Engineer: A tryptophan on one of the target's helices marks this site, with hydrophobic side chains, lysines and arginines nearby. The target is an antibiotic biosynthesis monooxygenase from Phnomibacter, and the binder is an 81-residue minibinder.

Target sequence: MQPLTRVVKLTLMPEHIEAFRQIFQEHKQHIAAFEGCLELNAYQDNQEPHVFFTISRWSHTQALDNYRYSEFFKLLWSRVKPMFAAKAVAHSMTVV

Starting binder: GLEELLREMRRVMVEDFGVSEEEAEEIVQEARELQEEYGDDEEEDVRALRAGFLRIARYSRNPEQMARLARQNVYDVFMAL

Predicted starting complex, target first:
């Protein structure tokens, strides 16, 4: 099994920037506690403050799937989805 | 629209890649349910789903990979953080 790196670009409505930052900070440790989560951070674009990237590493695909199909993630997504100004764009990648 | 895309996805998965009819239907049903619950504009959703599915069909080598990546695409379109 190979580790994967996952990048998700998030585009927030400007009025939700602070709320999103707070929600992510509040939930970061819980996400990172999922078995197989090796790294997790959120980054704000320096030129477009409503644009964020999450970058995470997972030991293998099933570990990511356990998180993304969890009841925890469904609840988190329901809170943040209304804050987005555009569809999230995700890439799951393997190191070369 | 959406139902037309889902019909084509099912056909490609089953006929071109040999994904079982049961698994292909599960993936299509997941897409229908997620679009209903988390969708934005249907035309935008269809465009995103189609683009990802076409990429996956272009590079997939076997039914297991096709099904796994197709399901991943469905969830990435509607639930990605």
């Amino acid at each position: 099994m190979q580790p994967l790196t996952r990048v998700v670009k998030l585009t927030l409505m400007p009025e939700h920037i602070e709320a999103f930052r707070q929600i992510f900070q509040e939930h970061k440790q819980h996400i990172a506690a999922f078995e197989g989560c090796l790294e997790l951070n959120a980054y704000q674009d320096n030129q477009e403050p409503h644009v964020f990237f999450t970058i995470s590493r997972w030991s293998h695909t099933q570990a990511l799937d356990n998180y993304r199909y969890s009841e925890f993630f469904k609840l988190l997504w329901s809170r943040v989805k209304p804050m987005f100004a555009a569809k999230a764009v995700a890439h799951s990648m393997t190191v070369v | 629209g959406l139902e037309e895309l889902l019909r084509e996805m099912r056909r490609v998965m089953v006929e071109d890649f040999g994904v079982s009819e049961e698994e292909a239907e599960e993936i299509v049903q997941e897409a229908r349910e997620l679009q209903e619950e988390y969708g934005d504009d249907e035309e935008e959703d269809v465009r995103a789903l189609r683009a990802g599915f076409l990429r996956i069909a272009r590079y997939s080598r076997n039914p297991e990979q096709m099904a796994r990546l197709a399901r991943q695409n469905v969830y990435d379109v509607f639930m990605a953080l």

Analyst: Every structure and binding outcome here comes from prediction, and none from measurement. Each design edits the running best and is compared with it.

Engineer: What happens with Asp40→Glu, in a binder loop?

Analyst: It ranks lower than the start. Asp40 forms salt bridges with the target's Lys81 and Lys87, whereas glutamate pairs with and rests against Lys81 alone. The charge is unchanged, so the longer side chain probably fits this spot less well.

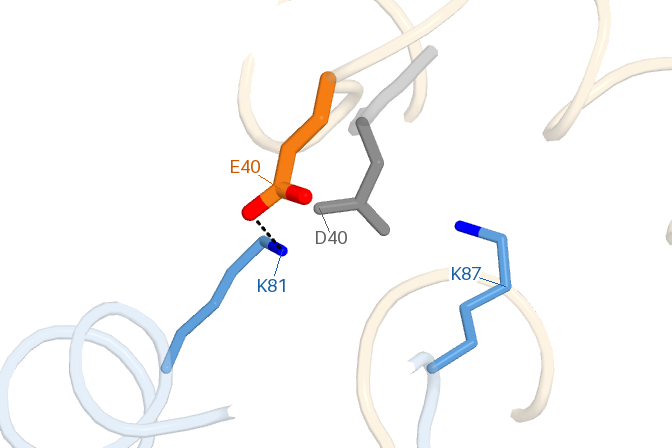
Asp40→Glu is shown with the old side chain gray, the new one orange, and target Lys81 and Lys87 blue. The close-ups each come from a single predicted structure, whose polar contacts are dashed; the text follows the consensus of the predictions, so the two can differ.

Engineer: And Asp40→Asn/Asp76→Pro, in that loop and helix 4?

Analyst: Predicted binding is far weaker, with no reliable placement of the binder. Both edits remove a charge, and Asp76 had paired with target Arg6 and Arg68 while touching Ala90. Proline also tends to disrupt helices, but neither edit can be singled out.

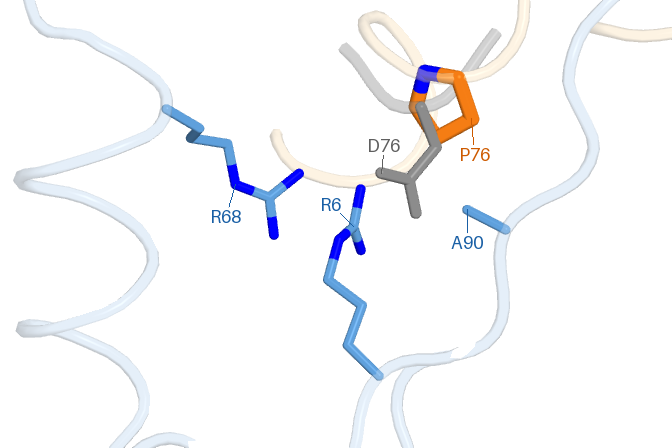
Asp76→Pro is laid onto the earlier design's pose, beside target Arg6, Arg68 and Ala90.

Engineer: How does Tyr75→Met, in helix 4, fare?

Analyst: It ranks about the same, so the start remains the running best. Tyrosine lies against target Tyr69. Methionine keeps that contact and adds packing and a backbone hydrogen bond with target Arg68, while binder Leu81 loses target Phe20. The ring at 75 appears dispensable.

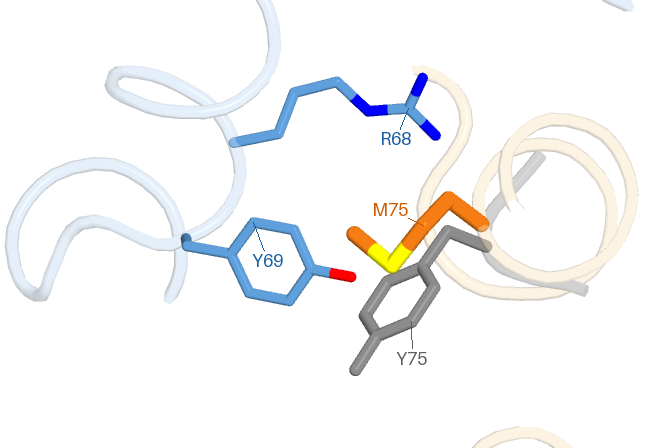
Tyr75→Met appears with target Arg68 and Tyr69.

Engineer: What about Met79→Arg, in the binder's tail?

Analyst: That ranks lower. Methionine nestles against the target's Phe73, Lys74 and Trp77, but the arginine design has no dependable pose to inspect. A positive charge may be unwelcome between those rings and a lysine.

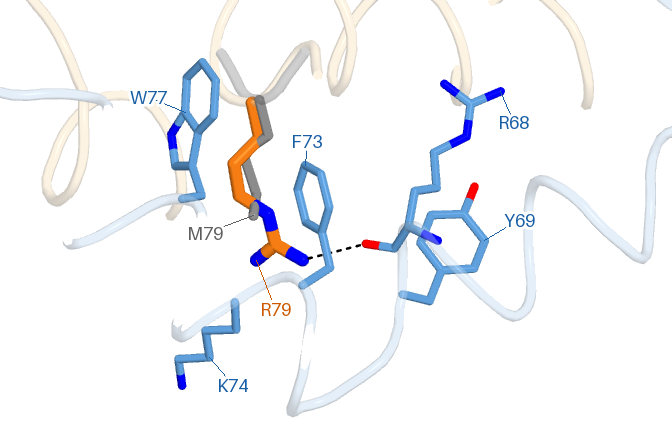
Met79→Arg is drawn among target Arg68, Tyr69, Phe73, Lys74 and Trp77.

Engineer: What does Asp76→Trp do in helix 4?

Analyst: Predicted binding becomes much weaker, and the binder's position is uncertain. Tryptophan cannot replace aspartate's salt bridges to target Arg6 and Arg68. Lost charge, added bulk or both could be responsible.

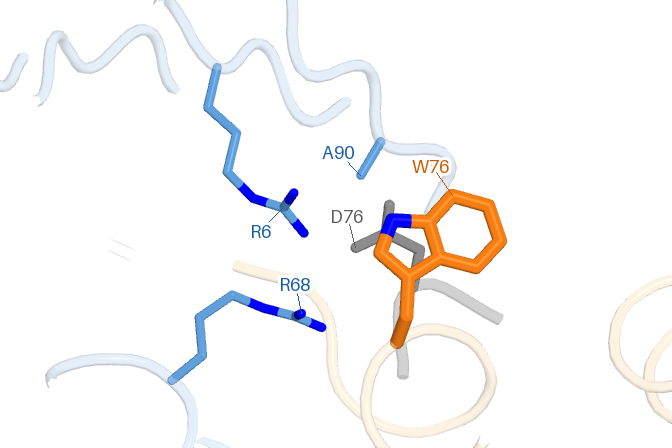
Asp76→Trp is shown near target Arg6, Arg68 and Ala90.

Engineer: And Glu44→His/Val77→Glu, in helices 3 and 4?

Analyst: The pair ranks far lower, with no trustworthy arrangement of the complex. In the running best, binder Glu44 leans on target Lys87, and binder Val77 only grazes it. An acid near a lysine might look attractive, but proximity does not guarantee a salt bridge. The contacts leave this drop unexplained.

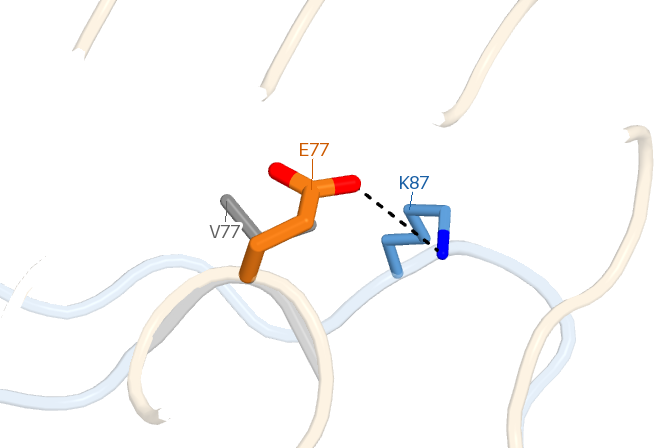
Val77→Glu appears beside target Lys87.

Engineer: How about Asp40→Met/Met79→Arg, both in loops?

Analyst: It ranks far lower, and no clear binding mode emerges. Methionine at 40 cannot form salt bridges with the target's lysines, and arginine again replaces a hydrophobic tail residue. The fall exceeds that of Met79→Arg alone, suggesting that Asp40→Met adds a cost here.

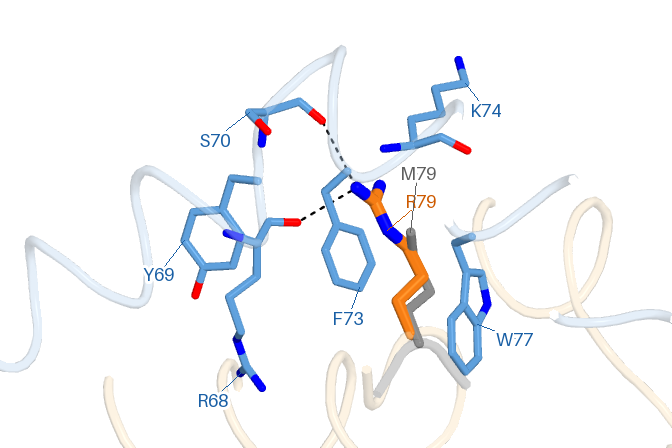
Met79→Arg is shown with target residues including Phe73, Lys74 and Trp77.

Engineer: What comes of Asp40→Asn/Glu44→Asp?

Analyst: Predicted binding is weaker, and the new contacts cannot be read reliably. Asparagine neutralizes the binder's loop acid, while aspartate shortens the helix 3 side chain that reaches target Lys87. Either conservative edit might loosen the fit around that lysine.

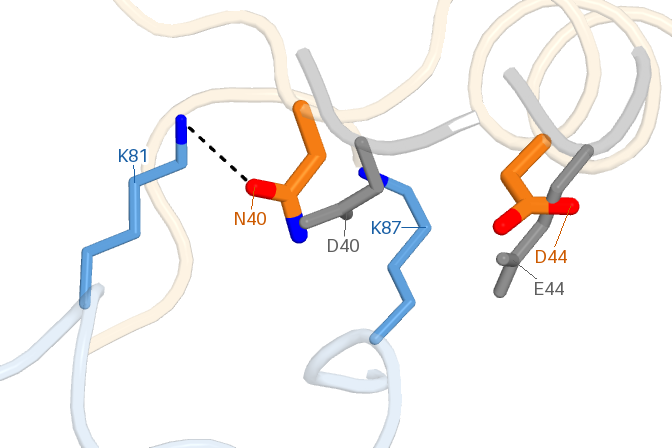
Asp40→Asn/Glu44→Asp is drawn with target Lys81 and Lys87.

Engineer: And Phe78→Leu, at the end of helix 4?

Analyst: It ranks lower. Phe78 makes a backbone hydrogen bond with target Trp77, whereas leucine hardly meets that residue, and binder Leu81 slips off target Phe20. Since the ring does not make that bond itself, it may help by positioning the backbone and tail.

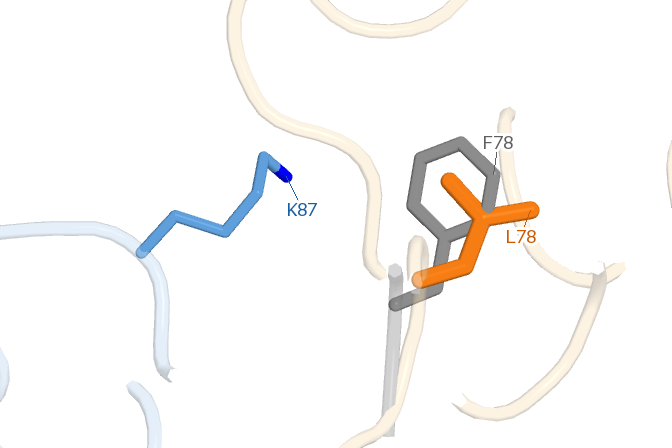
Phe78→Leu appears with target Lys87.

Engineer: What about Leu81→Tyr, at the binder's C-terminus?

Analyst: Weaker binding is predicted. Leucine occupies a hydrophobic pocket formed by the target's Leu10, Phe20, Phe73, Leu76, Trp77 and Val80. Tyrosine reaches the same lining apart from Val80, and its hydroxyl may be poorly suited to such oily surroundings.

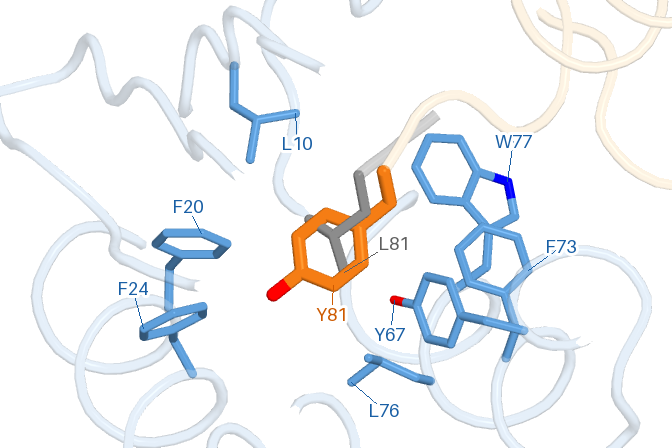
Leu81→Tyr is shown among target Leu10, Phe20, Phe24, Tyr67, Phe73, Leu76 and Trp77.

Engineer: How does Asp45→Glu, in helix 3, compare?

Analyst: This design ranks lower. Aspartate's salt bridge to target Lys87 dwindles to a glancing contact, and binder Asp40 and Ala48 lose that lysine too. One extra methylene seems enough to disturb the cluster holding it.

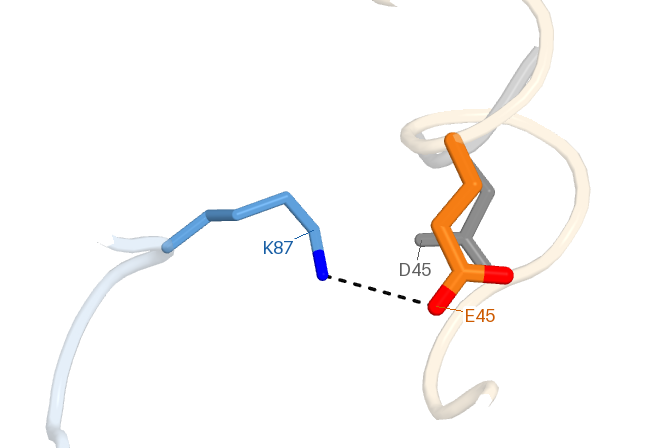
Asp45→Glu is drawn beside target Lys87.

Engineer: What happens with Tyr75→Arg?

Analyst: It ranks far higher and becomes the running best. Arginine retains the contact with target Tyr69 and adds a salt bridge to Asp65 and a backbone hydrogen bond to Arg68. Methionine makes that backbone bond too without benefit, so the charge pair is the likelier explanation. Elsewhere, binder Glu37 pairs with target Lys74, and the tail's contacts shift: Met79 leaves target Lys74 and Trp77, and Leu81 leaves target Leu10.

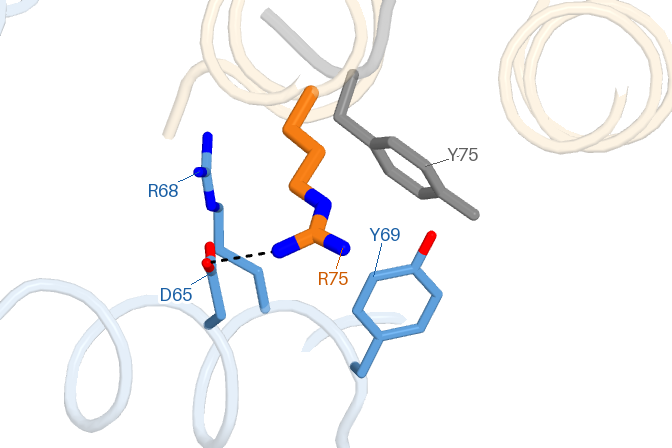
Tyr75→Arg appears with target Asp65, Arg68 and Tyr69.

Engineer: With Arg75 carried forward, what does Asp40→Thr do?

Analyst: The ranking is essentially unchanged, and Asp40 stays. Threonine gives up the salt bridges but still rests on target Lys81, whose backbone hydrogen bond passes from binder Tyr38 to Gly39. A charge at 40 therefore seems optional in this background, and compact size may matter more.

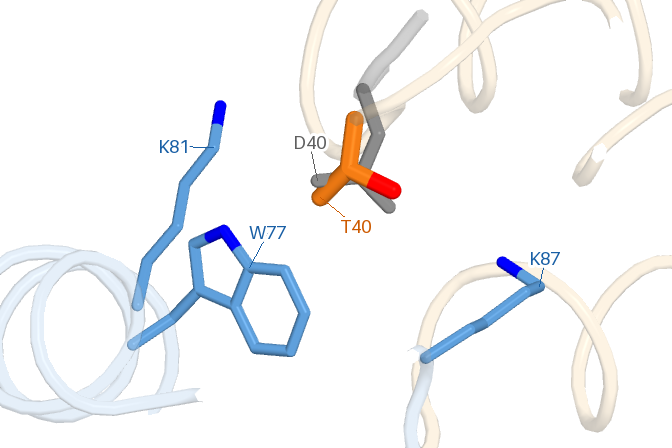
Asp40→Thr is shown with target Trp77, Lys81 and Lys87.

Engineer: And Ala48→Met/Met79→Ala, in helix 3 and the tail?

Analyst: Predicted binding is far weaker. Position 48 touches target Lys87 either way. Met79, however, now lies against target Arg68, Tyr69 and Phe73, with a backbone hydrogen bond to Arg68, and alanine leaves only faint contacts. Binder Phe78 and Ala80 also lose target Trp77. Lost tail packing is a plausible cause, though the larger residue at 48 may contribute.

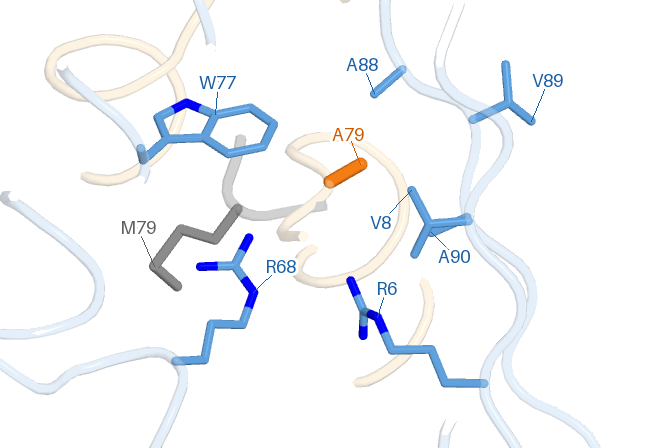
Met79→Ala is drawn with target residues including Arg6, Arg68 and Trp77.

Engineer: How does Asp76→Trp fare with Arg75 beside it?

Analyst: It again ranks far lower, without a credible pose. The neighbouring arginine apparently cannot compensate for replacing the small acid that pairs with target Arg6 and Arg68.

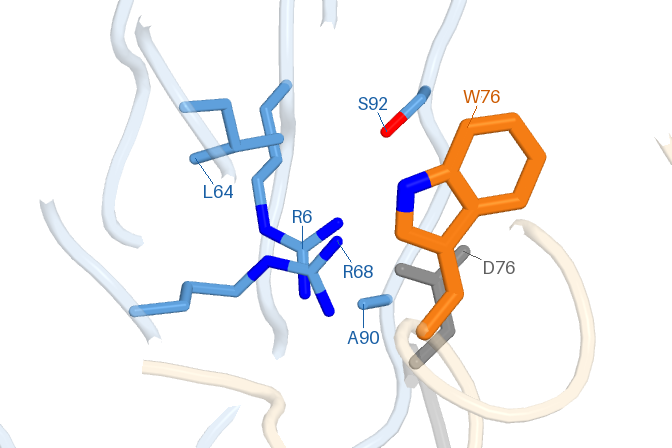
Asp76→Trp appears among target Arg6, Leu64, Arg68, Ala90 and Ser92.

Engineer: What about Tyr38→Gly/Asp40→Ser, in helix 2 and the following loop?

Analyst: That ranks lower. Glycine keeps the backbone hydrogen bond to target Lys81 but has no ring to lay against Trp77. Serine trades the salt bridges for a hydrogen bond to target Lys81. Since threonine is tolerated at 40, the missing ring or glycine's flexibility looks more suspect, although neither edit is isolated.

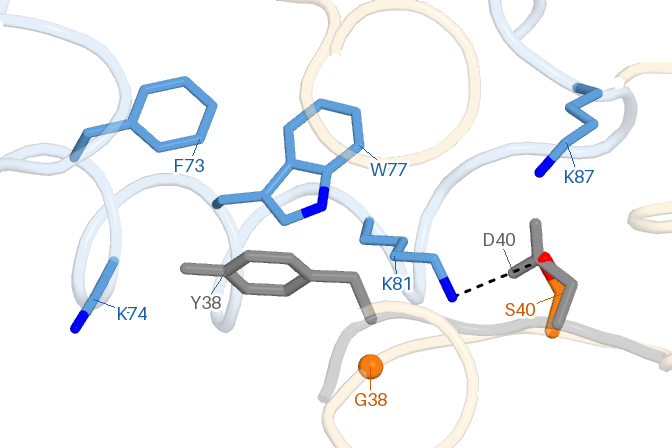
Tyr38→Gly/Asp40→Ser is shown with target Phe73, Lys74, Trp77, Lys81 and Lys87.

Engineer: And Tyr38→Trp/Leu81→Phe?

Analyst: Predicted binding is stronger, and both edits join the running best. Trp38 preserves the contact with target Trp77 and the backbone bond to Lys81, while spreading across Lys74, Ser78 and Lys81. Binder Leu81 had been touching just target Leu76 and Trp77; phenylalanine also reaches Leu10, Phe20, Phe24 and Thr54. It plausibly fills the pocket without the cost of tyrosine's hydroxyl, but the gain belongs to the two edits together.

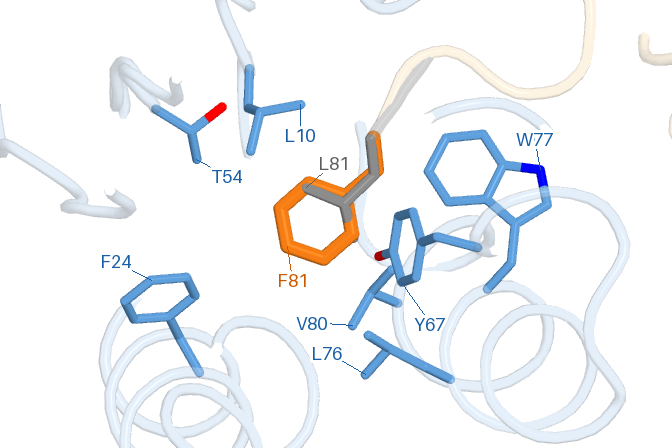
Leu81→Phe is drawn among target Leu10, Phe24, Thr54, Tyr67, Leu76, Trp77 and Val80.

Engineer: On that design, what does Arg75→Glu do?

Analyst: It ranks lower. Glutamate keeps the backbone bond to target Arg68 and gains a salt bridge there, but puts a negative charge near target Asp65, arginine's former partner. Binder Gln72 also loses target Thr61, Asp65 and Arg68. Repulsion and those losses probably outweigh the new pairing.

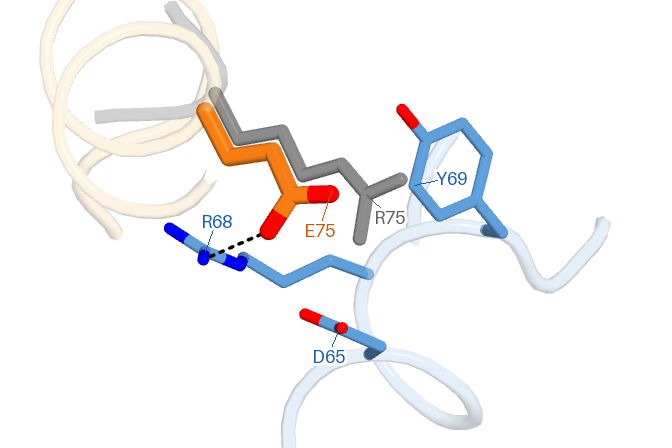
Arg75→Glu appears beside target Asp65, Arg68 and Tyr69.

Engineer: How about Asp76→Glu/Phe78→Leu, both in helix 4?

Analyst: Much weaker binding is predicted. Glutamate hydrogen-bonds to target Ser92 instead of bridging Arg6 and Arg68, and leucine loses the backbone bond to target Trp77. Phe78→Leu ranks lower on its own in the starting design, so both edits may contribute. Keeping the charge at 76 does not preserve its salt bridges here.

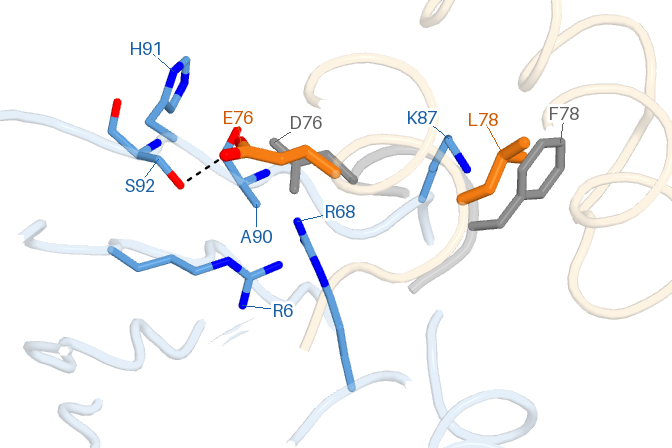
Asp76→Glu/Phe78→Leu is shown with target residues including Arg6, Arg68, Lys87 and Ser92.

Engineer: Which design is best overall?

Analyst: The one carrying Tyr38→Trp/Tyr75→Arg/Leu81→Phe. It ranks far higher than the start, and its interface is predicted with confidence.

Final binder: GLEELLREMRRVMVEDFGVSEEEAEEIVQEARELQEEWGDDEEEDVRALRAGFLRIARYSRNPEQMARLARQNVRDVFMAF

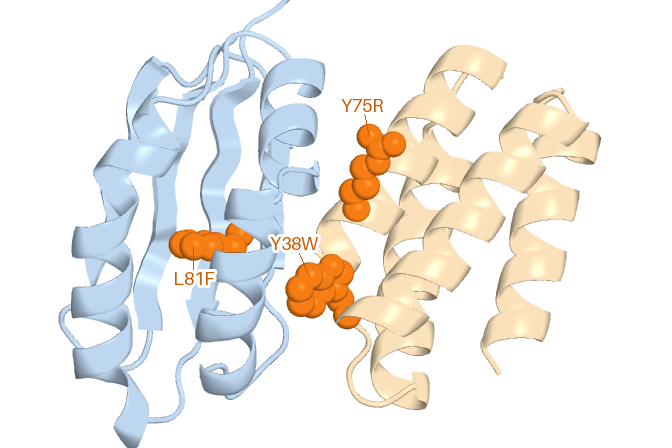
The whole final complex shows the target in pale blue and the binder in pale orange, with side chains that differ from the start as orange spheres.

Engineer: So what does this target want from a binder?

Analyst: The predictions favor matched charges on binder helix 4: arginine at 75 facing target Asp65, the clearest single gain, and aspartate at 76 facing target Arg6 and Arg68. Around the target's Lys81 and Lys87 they favor short side chains, with aspartate at binder position 45 and either aspartate or threonine at 40.

Around target Trp77, they favor large hydrophobic residues. On the binder, that means Trp38 along the target helix together with Phe81 in the pocket, while Phe78 and Met79 are retained.

They disfavor lengthening the binder's aspartates at 40 and 45, an acid at 75, tryptophan at 76, leucine at 78, arginine at 79 and tyrosine at 81. Glycine at 38, proline or glutamate at 76, glutamate at 77 and alanine at 79 are also suspect, though only from paired edits. In these models, a side chain's reach matters along with its charge.